HypA is a maturation factor that helps deliver nickel to hydrogenases, and the protein targeted here comes from Actinomycetes. Its site combines an exposed β-strand with the face of a neighbouring helix. All structures and outcomes described here come from prediction, and none from experiment.

Target sequence: MHELSICRAIIGIVTDHAGHGAVRSVNVRVGAMRQIVPDTLVYCWSLVTEGSELRGAQLCVEQVPATIRCRVCGQEHVLDAPIMLCPACDSADVTLVSGDEFLVTSLELEEV

Starting minibinder, 91 residues: RRRRVEIPLSILILEFPFNGGGEYYFYVPLDGNVDEKKREEIKKELEEIFLENAENASDDDWTEKLEEALEEFAEKHKDEIKDVFREFLIR

Co-folded model of the target and the binder:
């Protein structure tokens, strides 16, 4: 399950940046094109952190809408589904402007 | 008392189709100061490592060869990446 692998990568990042503070929450931004279910990611996070110093830290997931630029009609469109087609002209000649991100943006720490 | 620490870091996610209908996924945490040109170089190099090792997939030791290549890749790019995580999913 690749959500587990993603969570292990996030743990590495968090551990490197937390210092001696207790991590209360981790903020991530996930593009809609990644086909990652936020609830599944949060569940996996609780599993991989259970036996560690990160136990109880909350994973806060923000989804980023997918936006394409159509080369045929020249317009940018926000997609309702993760399908690389222009909603106006059904062309597949599109580029992704946003929505493939996976970003770890910030931590909330509780200092002792 | 709470404080917020900003982390400008992205996880590069790559998927590669494999013989027999499966896919390999690679997850590469990138330092936030890695620009788009360097990001593309890292992506391309990882693609090349995968393709070379996928070509030898029938060898008994190909998974060991892939692991060694990924370790060298991570060391080569240690200023830009934390590690390389991988998984294989059969469809």
């Amino acid at each position: 399950m690749h959500e587990l692998s993603i969570c292990r990568a996030i743990i590495g990042i968090v551990t490197d940046h937390a210092g001696h503070g207790a991590v209360r929450s981790v903020n991530v931004r996930v593009g809609a094109m990644r086909q990652i279910v936020p609830d599944t990611l949060v569940y996996c996070w609780s599993l991989v952190t259970e036996g560690s110093e990160l136990r109880g830290a909350q994973l806060c997931v923000e989804q980023v809408p997918a936006t394409i630029r159509c080369r045929v009609c020249g317009q940018e469109h926000v997609l309702d589904a993760p399908i690389m087609l222009c909603p106006a002209c059904d062309s597949a000649d599109v580029t992704l402007v946003s929505g493939d991100e996976f970003l770890v943006t910030s931590l909330e720490l509780e200092e002792v | 008392r709470r404080r917020r620490v900003e982390i400008p870091l992205s996880i590069l996610i790559l998927e590669f189709p494999f013989n027999g209908g499966g896919e390999y996924y690679f997850y590469v945490p990138l330092d936030g100061n890695v620009d788009e040109k360097k990001r593309e170089e890292i992506k391309k190099e990882l693609e090349e490592i995968f393709l070379e090792n996928a070509e030898n997939a029938s060898d008994d030791d190909w998974t060991e060869k892939l692991e060694e290549a990924l370790e060298e890749f991570a060391e080569k790019h240690k200023d830009e990446i934390k590690d390389v995580f991988r998984e294989f999913l059969i469809r």

The binder's first two strands pair, backbone to backbone, with the target stretch from F102 to E111. Its third and fourth strands cover the target helix running from H2 to H17. Each candidate is made from the running best, initially the starting design, and mutations always refer to the binder.

## Candidate 1: L14F

Set against the running best, L14F is predicted to underperform. Binder L14, on the second strand, has no steady target contact, and the phenylalanine variant cannot be placed reliably on the target. No lost side-chain contact explains this, though the larger ring may disturb the binder itself.

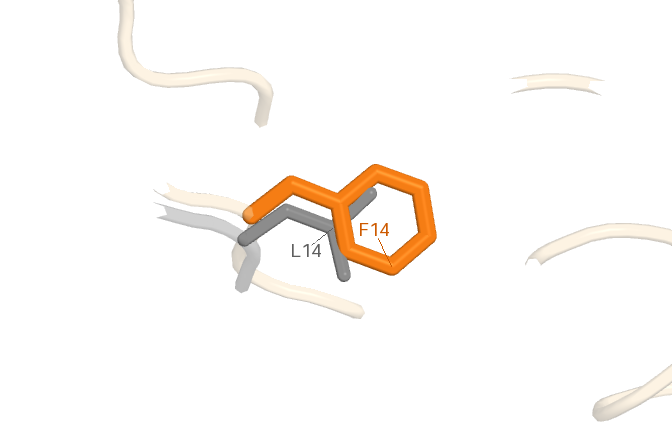
L14F, with no target residue near enough to draw; close-ups show old side chains in gray, new ones in orange and target residues in blue. Dashes in these pictures mark polar contacts in a single prediction; only those that persist from model to model count as bonds in the text.

## Candidate 2: R3G, V5I, Y25F, Y27W

For R3G, V5I, Y25F and Y27W, the predicted effect on affinity is detrimental. Glycine 3 keeps the backbone pairing with target L109 but gives up arginine's packing and its salt bridge to target E111. Binder W27 still touches target S5, but loses the tyrosine's contacts with H2 and I6. Binder I5 adds packing on target H17 and L107, and F25 stays against target H2. The losses seem to outweigh the gains, although no single mutation can be blamed.

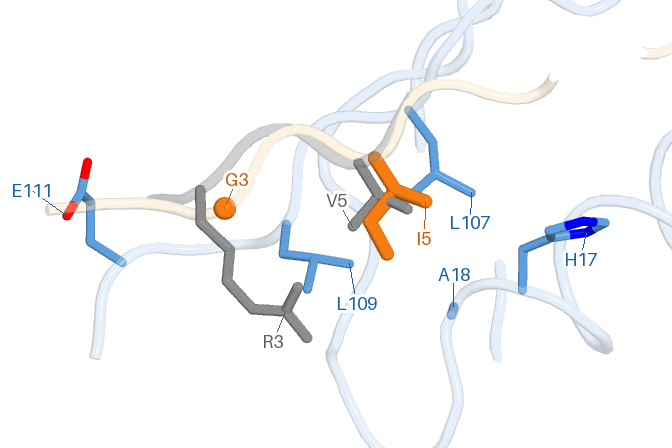
V5I and R3G beside target H17, L107, L109 and E111.

## Candidate 3: R4A, I7L

Against the target, the R4A and I7L variant is predicted to perform worse than the running best. Binder R4 hydrogen-bonds to target S106 and lies against E108, while binder I7 rests on target H17, V104 and L107. Alanine cannot make that hydrogen bond, and leucine branches differently, but with no dependable model of the complex their effects cannot be separated.

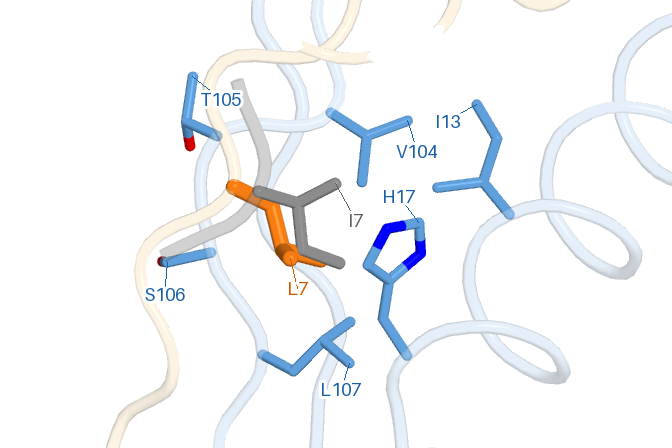
I7L among target I13, H17, V104 and L107.

## Candidate 4: R3M, E6S, Y27Q, K82N

With R3M, E6S, Y27Q and K82N, the design is predicted to fall far below the running best. Its binding arrangement is uncertain. The mutations remove the charges that pair binder R3 with target E111 and binder K82 with target D16, along with the ring covering target S5 and I6. Binder E6 only grazes the target. Weakening strand and helix contacts together may account for the size of the drop.

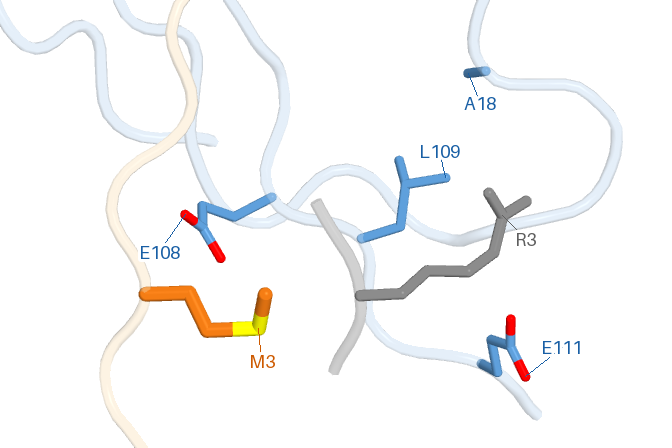
R3M laid onto the earlier design's pose, near target E108, L109 and E111.

## Candidate 5: R1K, R2E, I7K, I13L

For R1K, R2E, I7K and I13L, the expected effect on affinity is harmful. No trustworthy complex emerges. Glutamate at position 2 might complement target R24, and binder K1 keeps the charge facing target E111. However, lysine at position 7 brings a charge to a largely nonpolar patch, and I13L reshapes the side chain against target R34 and F102. The lysine at 7 is a plausible but unproven cause.

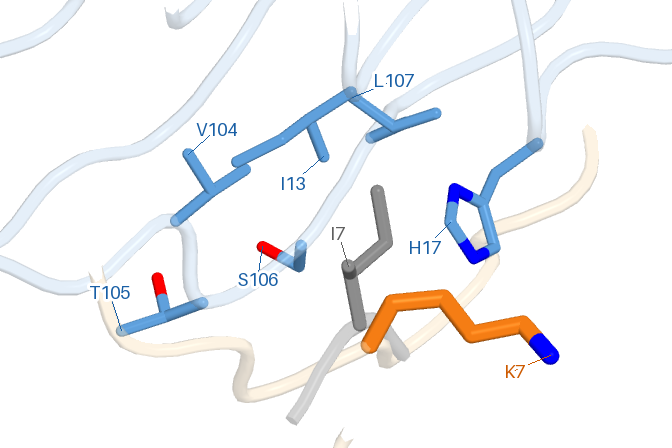
I7K near target H17, V104 and L107.

## Candidate 6: I13P

The I13P variant is predicted to bind less well than the running best. Binder I13 packs against target R34 and F102 and shares a backbone hydrogen bond with R34. Proline lacks an amide hydrogen and fits poorly within strands, so it probably distorts this end of the interface, though the variant's position on the target is unresolved.

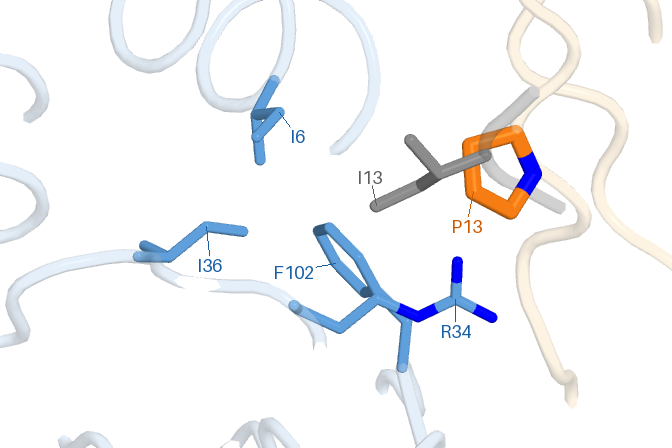
I13P near target I6, R34, I36 and F102.

## Candidate 7: R2K, I7V

Together, R2K and I7V are predicted to trail the running best. Lysine preserves the positive charge close to target R24, while valine removes a carbon from the side chain touching target H17, V104 and L107. Both changes are conservative, yet the complex cannot be modelled with confidence, leaving the cause open.

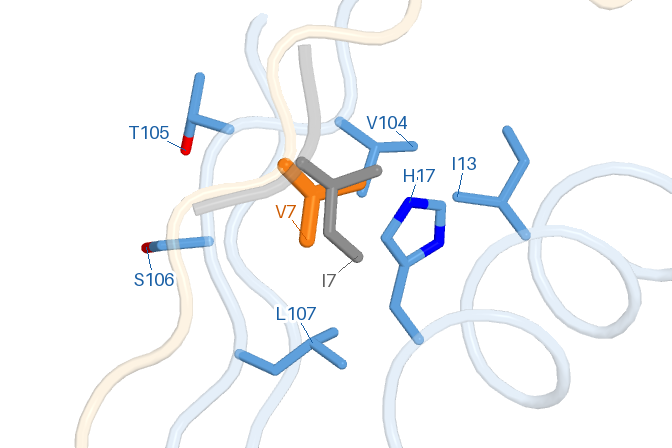
I7V facing target H17, V104 and L107.

## Candidate 8: P8N, S10R

For P8N and S10R, the predicted effect on affinity is beneficial. Binder P8 and S10 only brush the target. Asparagine supplies the amide hydrogen that proline lacks, and position 8 now makes a backbone hydrogen bond with target V104. The long binder R10 side chain lies on target L103, and binder R4 gains a salt bridge to target E108. Fuller strand pairing is a likely contributor, and both mutations are carried forward.

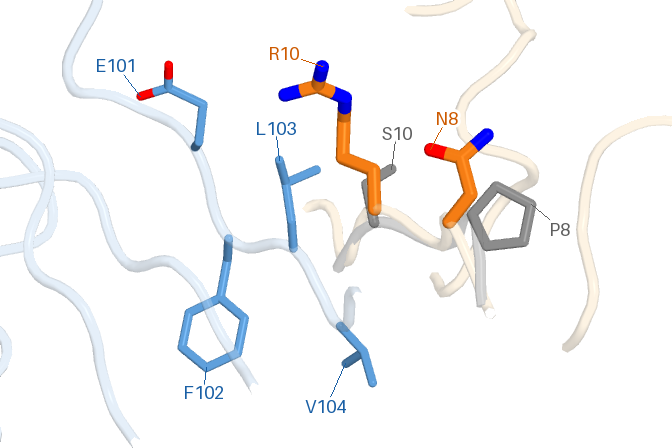
S10R and P8N along target E101, F102, L103 and V104.

## Candidate 9: R2I, I7L, Y24L, F85Y

Against the target, the R2I, I7L, Y24L and F85Y variant is predicted to do better than the running best. Isoleucine 2 removes a like charge beside target R24 and packs on R24, E108 and E110. Binder F85 touches only target A9, whereas Y85 lies over G12 and I13 of the target helix and hydrogen-bonds to D16 and the G12 backbone.

Binder L7 touches fewer residues than isoleucine but keeps target H17 and L107, and position 24 has no steady contact in either form. Binder Y27 also shifts its hydrogen bond from target H2 to S5. Charge relief and the new hydroxyl are attractive explanations, but neither is isolated. All four mutations are kept.

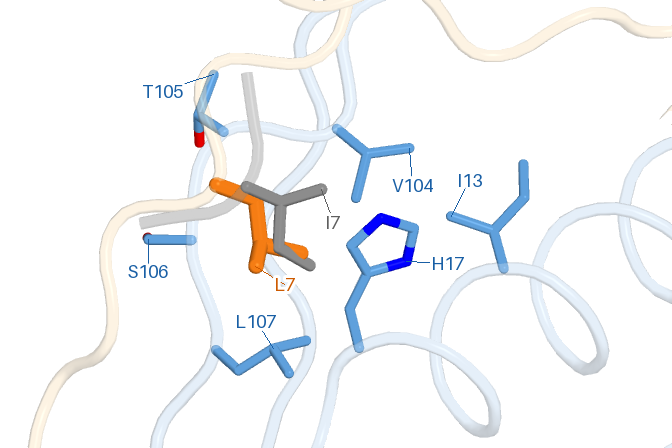
I7L beside target I13, H17, V104 and L107.

## Candidate 10: R4Y, L7I

The pair R4Y and L7I is predicted to underperform the running best. Binder Y4 retains the hydrogen bond to target S106 but cannot form arginine's salt bridge with E108. Isoleucine 7 regains its broader packing, while binder L9 loses touch with target H17. The missing salt bridge may matter, and more packing at one position evidently does not guarantee a better design.

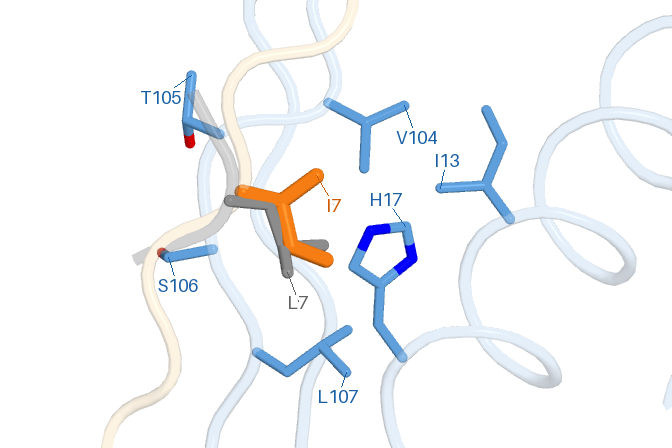
L7I among target I13, H17, V104, S106 and L107.

## Candidate 11: Y27F

For Y27F, no effect on affinity is expected. The hydrogen bond to target S5 disappears with the hydroxyl, but the ring still covers S5, I6 and A9. This suggests that the ring does most of the work. The running best keeps its tyrosine.

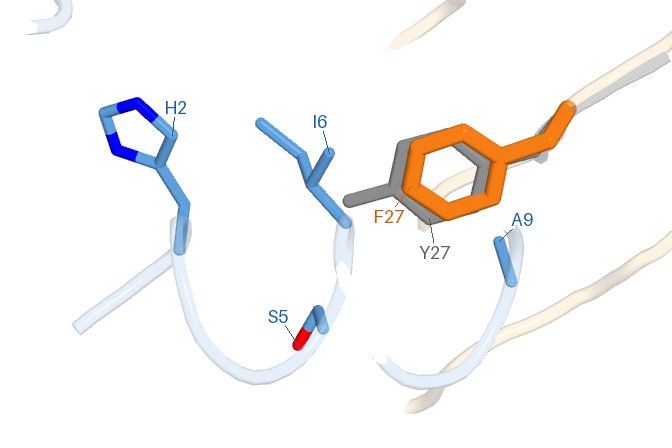
Y27F over target H2, S5, I6 and A9.

## Candidate 12: Y25D

The Y25D variant is predicted to bind better than the running best. Where tyrosine only rests against target H2, aspartate hydrogen-bonds to it. Binder E23 also gains a hydrogen bond to that histidine, and binder L89 settles on target H2 and S5. A small acidic group appears to suit the histidine and may leave room for its neighbours to close in. Y25D joins the running best.

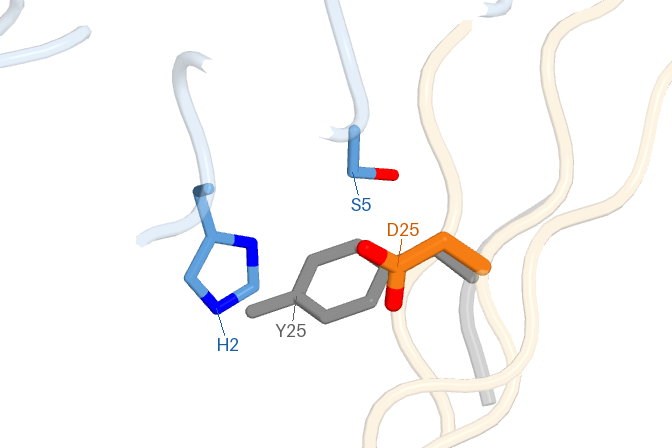
Y25D beside target H2 and S5.

## Candidate 13: Y27F

Tried with D25 in place, Y27F is predicted to match the running best. The ring stays on target I6 and A9 but loses contact with S5, and binder E23 loses its bond to target H2. Again the hydroxyl seems dispensable, and tyrosine remains.

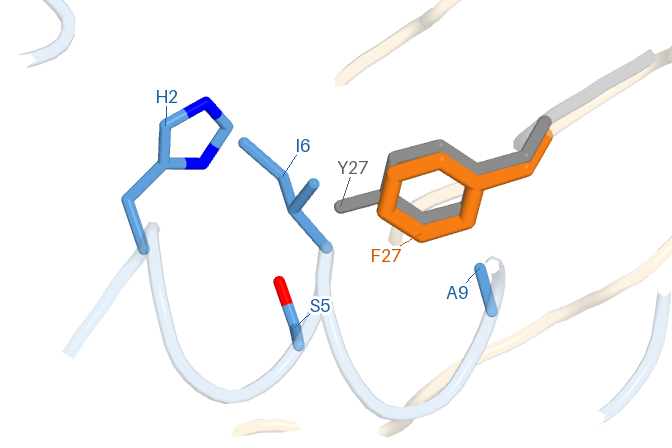
Y27F near target H2, S5, I6 and A9.

## Candidate 14: I2V, R10M, E87D, L89M

For I2V, R10M, E87D and L89M, the computed effect on affinity is unfavorable. The shorter binder D87 loses glutamate's salt bridge to target R8. Binder M10 only skims target L103, M89 keeps target H2 but loses S5, and V2 exchanges target E110 for R24. The backbone bond now joining binder N8 to target T105 also goes. Several small losses probably add up.

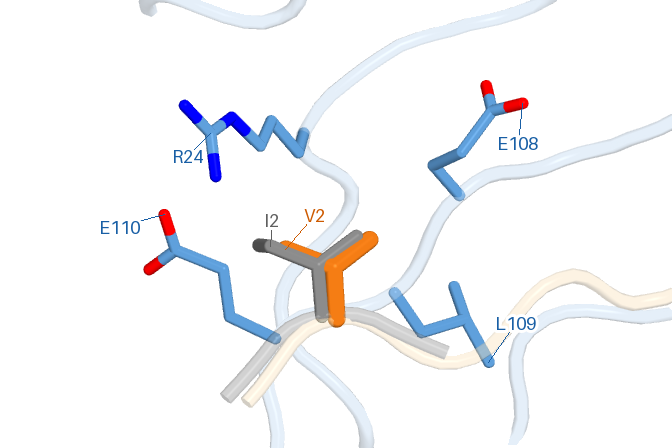
I2V near target R24, E108, L109 and E110.

## Candidate 15: L9V

Against the target, L9V is predicted to fare worse than the running best. Valine keeps the backbone bond to target V104 but packs on target I13 instead of H17. Binder N8 loses its bond to target T105, and binder I11 loses contact with target V104. Leucine's extra reach apparently helps seat this whole segment.

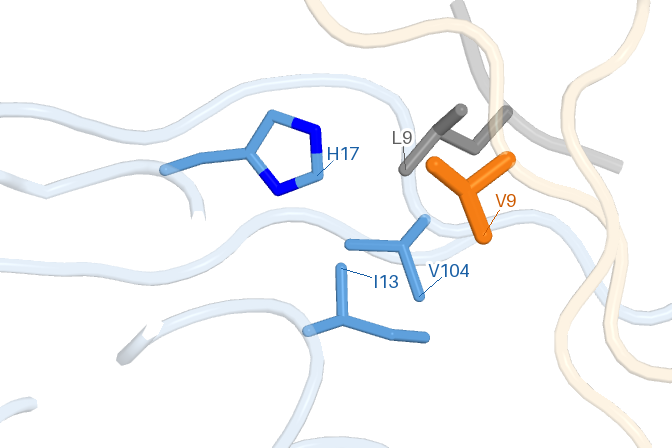
L9V among target I13, H17 and V104.

## Candidate 16: R10N

R10N is predicted to perform level with the running best. Asparagine packs on target L103 as arginine does, and binder N8 adds a backbone bond to target V104. A positive charge therefore seems unnecessary here. Arginine is retained.

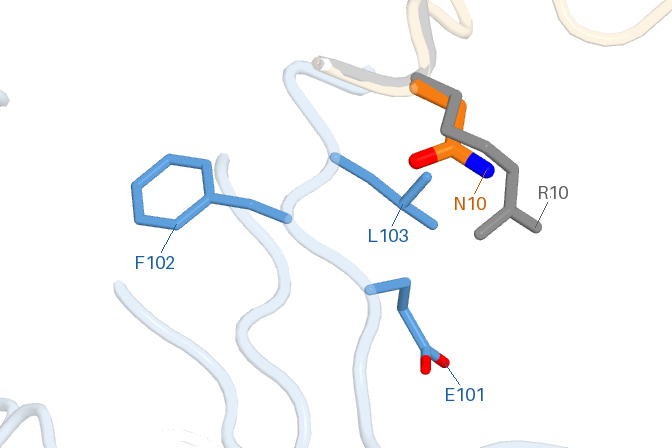
R10N beside target E101, F102 and L103.

## Candidate 17: Y85T

For Y85T, the predicted effect on affinity is severely detrimental. Threonine makes no steady target contact, so the packing on target G12 and I13 and the hydrogen bonds to G12 and D16 all vanish. It has a hydroxyl, but presumably sits too far from the helix to use it. Glycine leaves an open patch on a helix, which a large ring is well suited to cover.

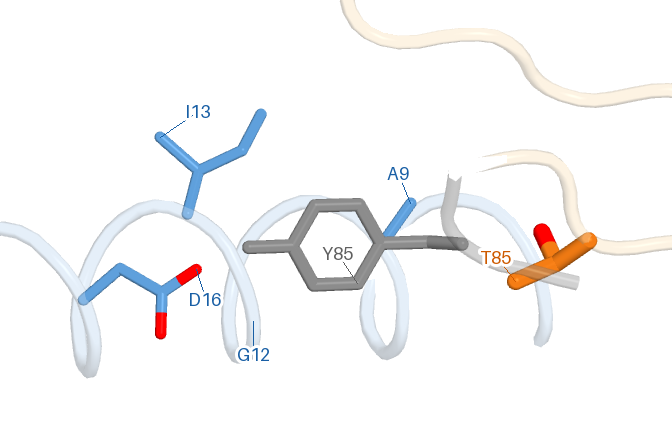
Y85T opposite target A9, G12, I13 and D16.

## Candidate 18: V5N, L9V

The V5N and L9V variant is predicted to bind more weakly than the running best. Binder N5 trades packing on target L109 for a hydrogen bond to the backbone of target H17. Binder V9 repeats the shift and neighbouring losses seen when it is tried alone. The new polar bond does not rescue the design, and its separate effect is unknown.

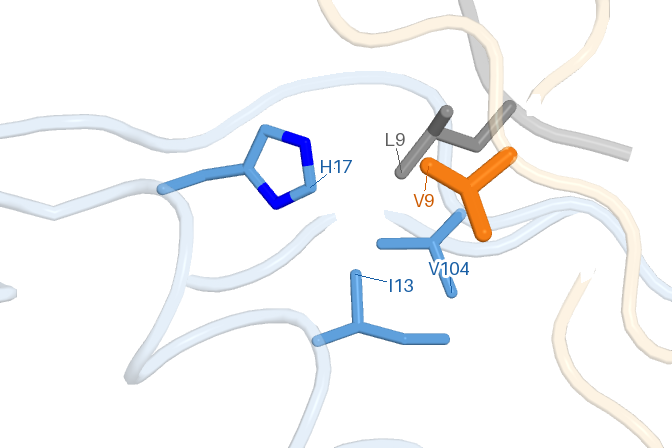
L9V near target I13, H17 and V104.

## Candidate 19: E23P

E23P is predicted to fall far short of the running best. Proline touches target H2 but cannot hydrogen-bond to it as glutamate does. Binder L9 also loses target H17, and binder L89 loses target S5. Because candidate 13 loses the same hydrogen bond without penalty, distortion of the third strand is the likelier explanation.

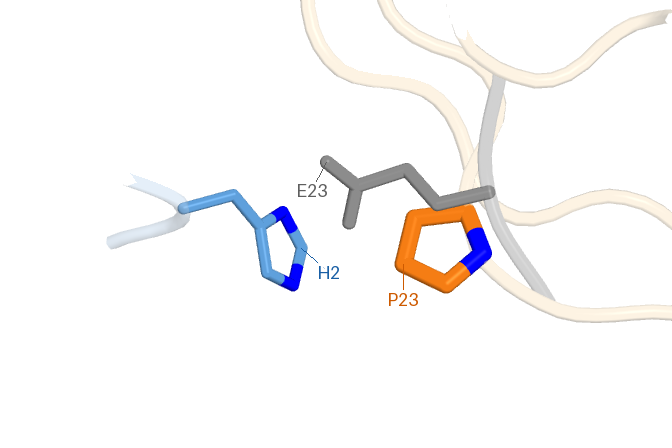
E23P beside target H2.

## What the target wants

The overall best is candidate 12, carrying R2I, I7L, P8N, S10R, Y24L, Y25D and F85Y. It is predicted to bind far better than the starting design, with a confidently modelled interface.

Final sequence: RIRRVELNLRILILEFPFNGGGELDFYVPLDGNVDEKKREEIKKELEEIFLENAENASDDDWTEKLEEALEEFAEKHKDEIKDVYREFLIR

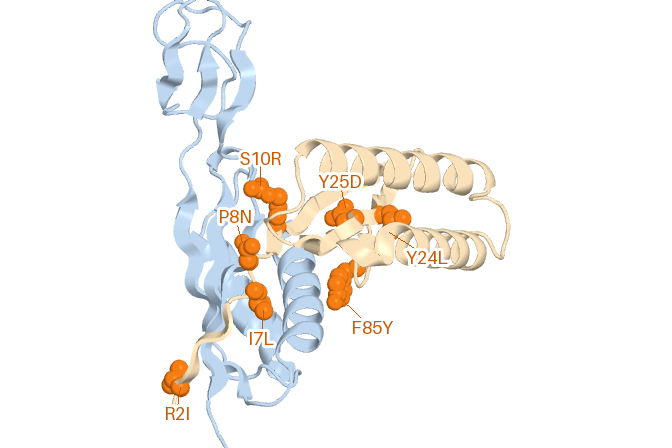
The final complex, with the target in pale blue, the binder in pale orange and side chains that differ from the start as orange spheres.

Along the target strand, the predictions favor extended backbone pairing, supported by nonpolar side chains at binder positions 5, 7, 9, 11 and 13. Leucine is preferred to valine at 9. The best design also has an uncharged residue at 2, a backbone amide at 8 and an arginine at 4 facing target E108, although these are tested only in combinations. Position 10 accepts arginine or asparagine.

On the helix, the predictions favor tyrosine at binder 85 to reach target G12 and D16, tyrosine or phenylalanine at 27 over target I6 and A9, and aspartate at 25 beside target H2. Binder E23, E87 and L89 complete this face. The changes to avoid, by the same predictions, are proline at strand positions 13 and 23, shorter side chains at 9 or 85, and phenylalanine at 14, even though the leucine there makes no steady contact with the target.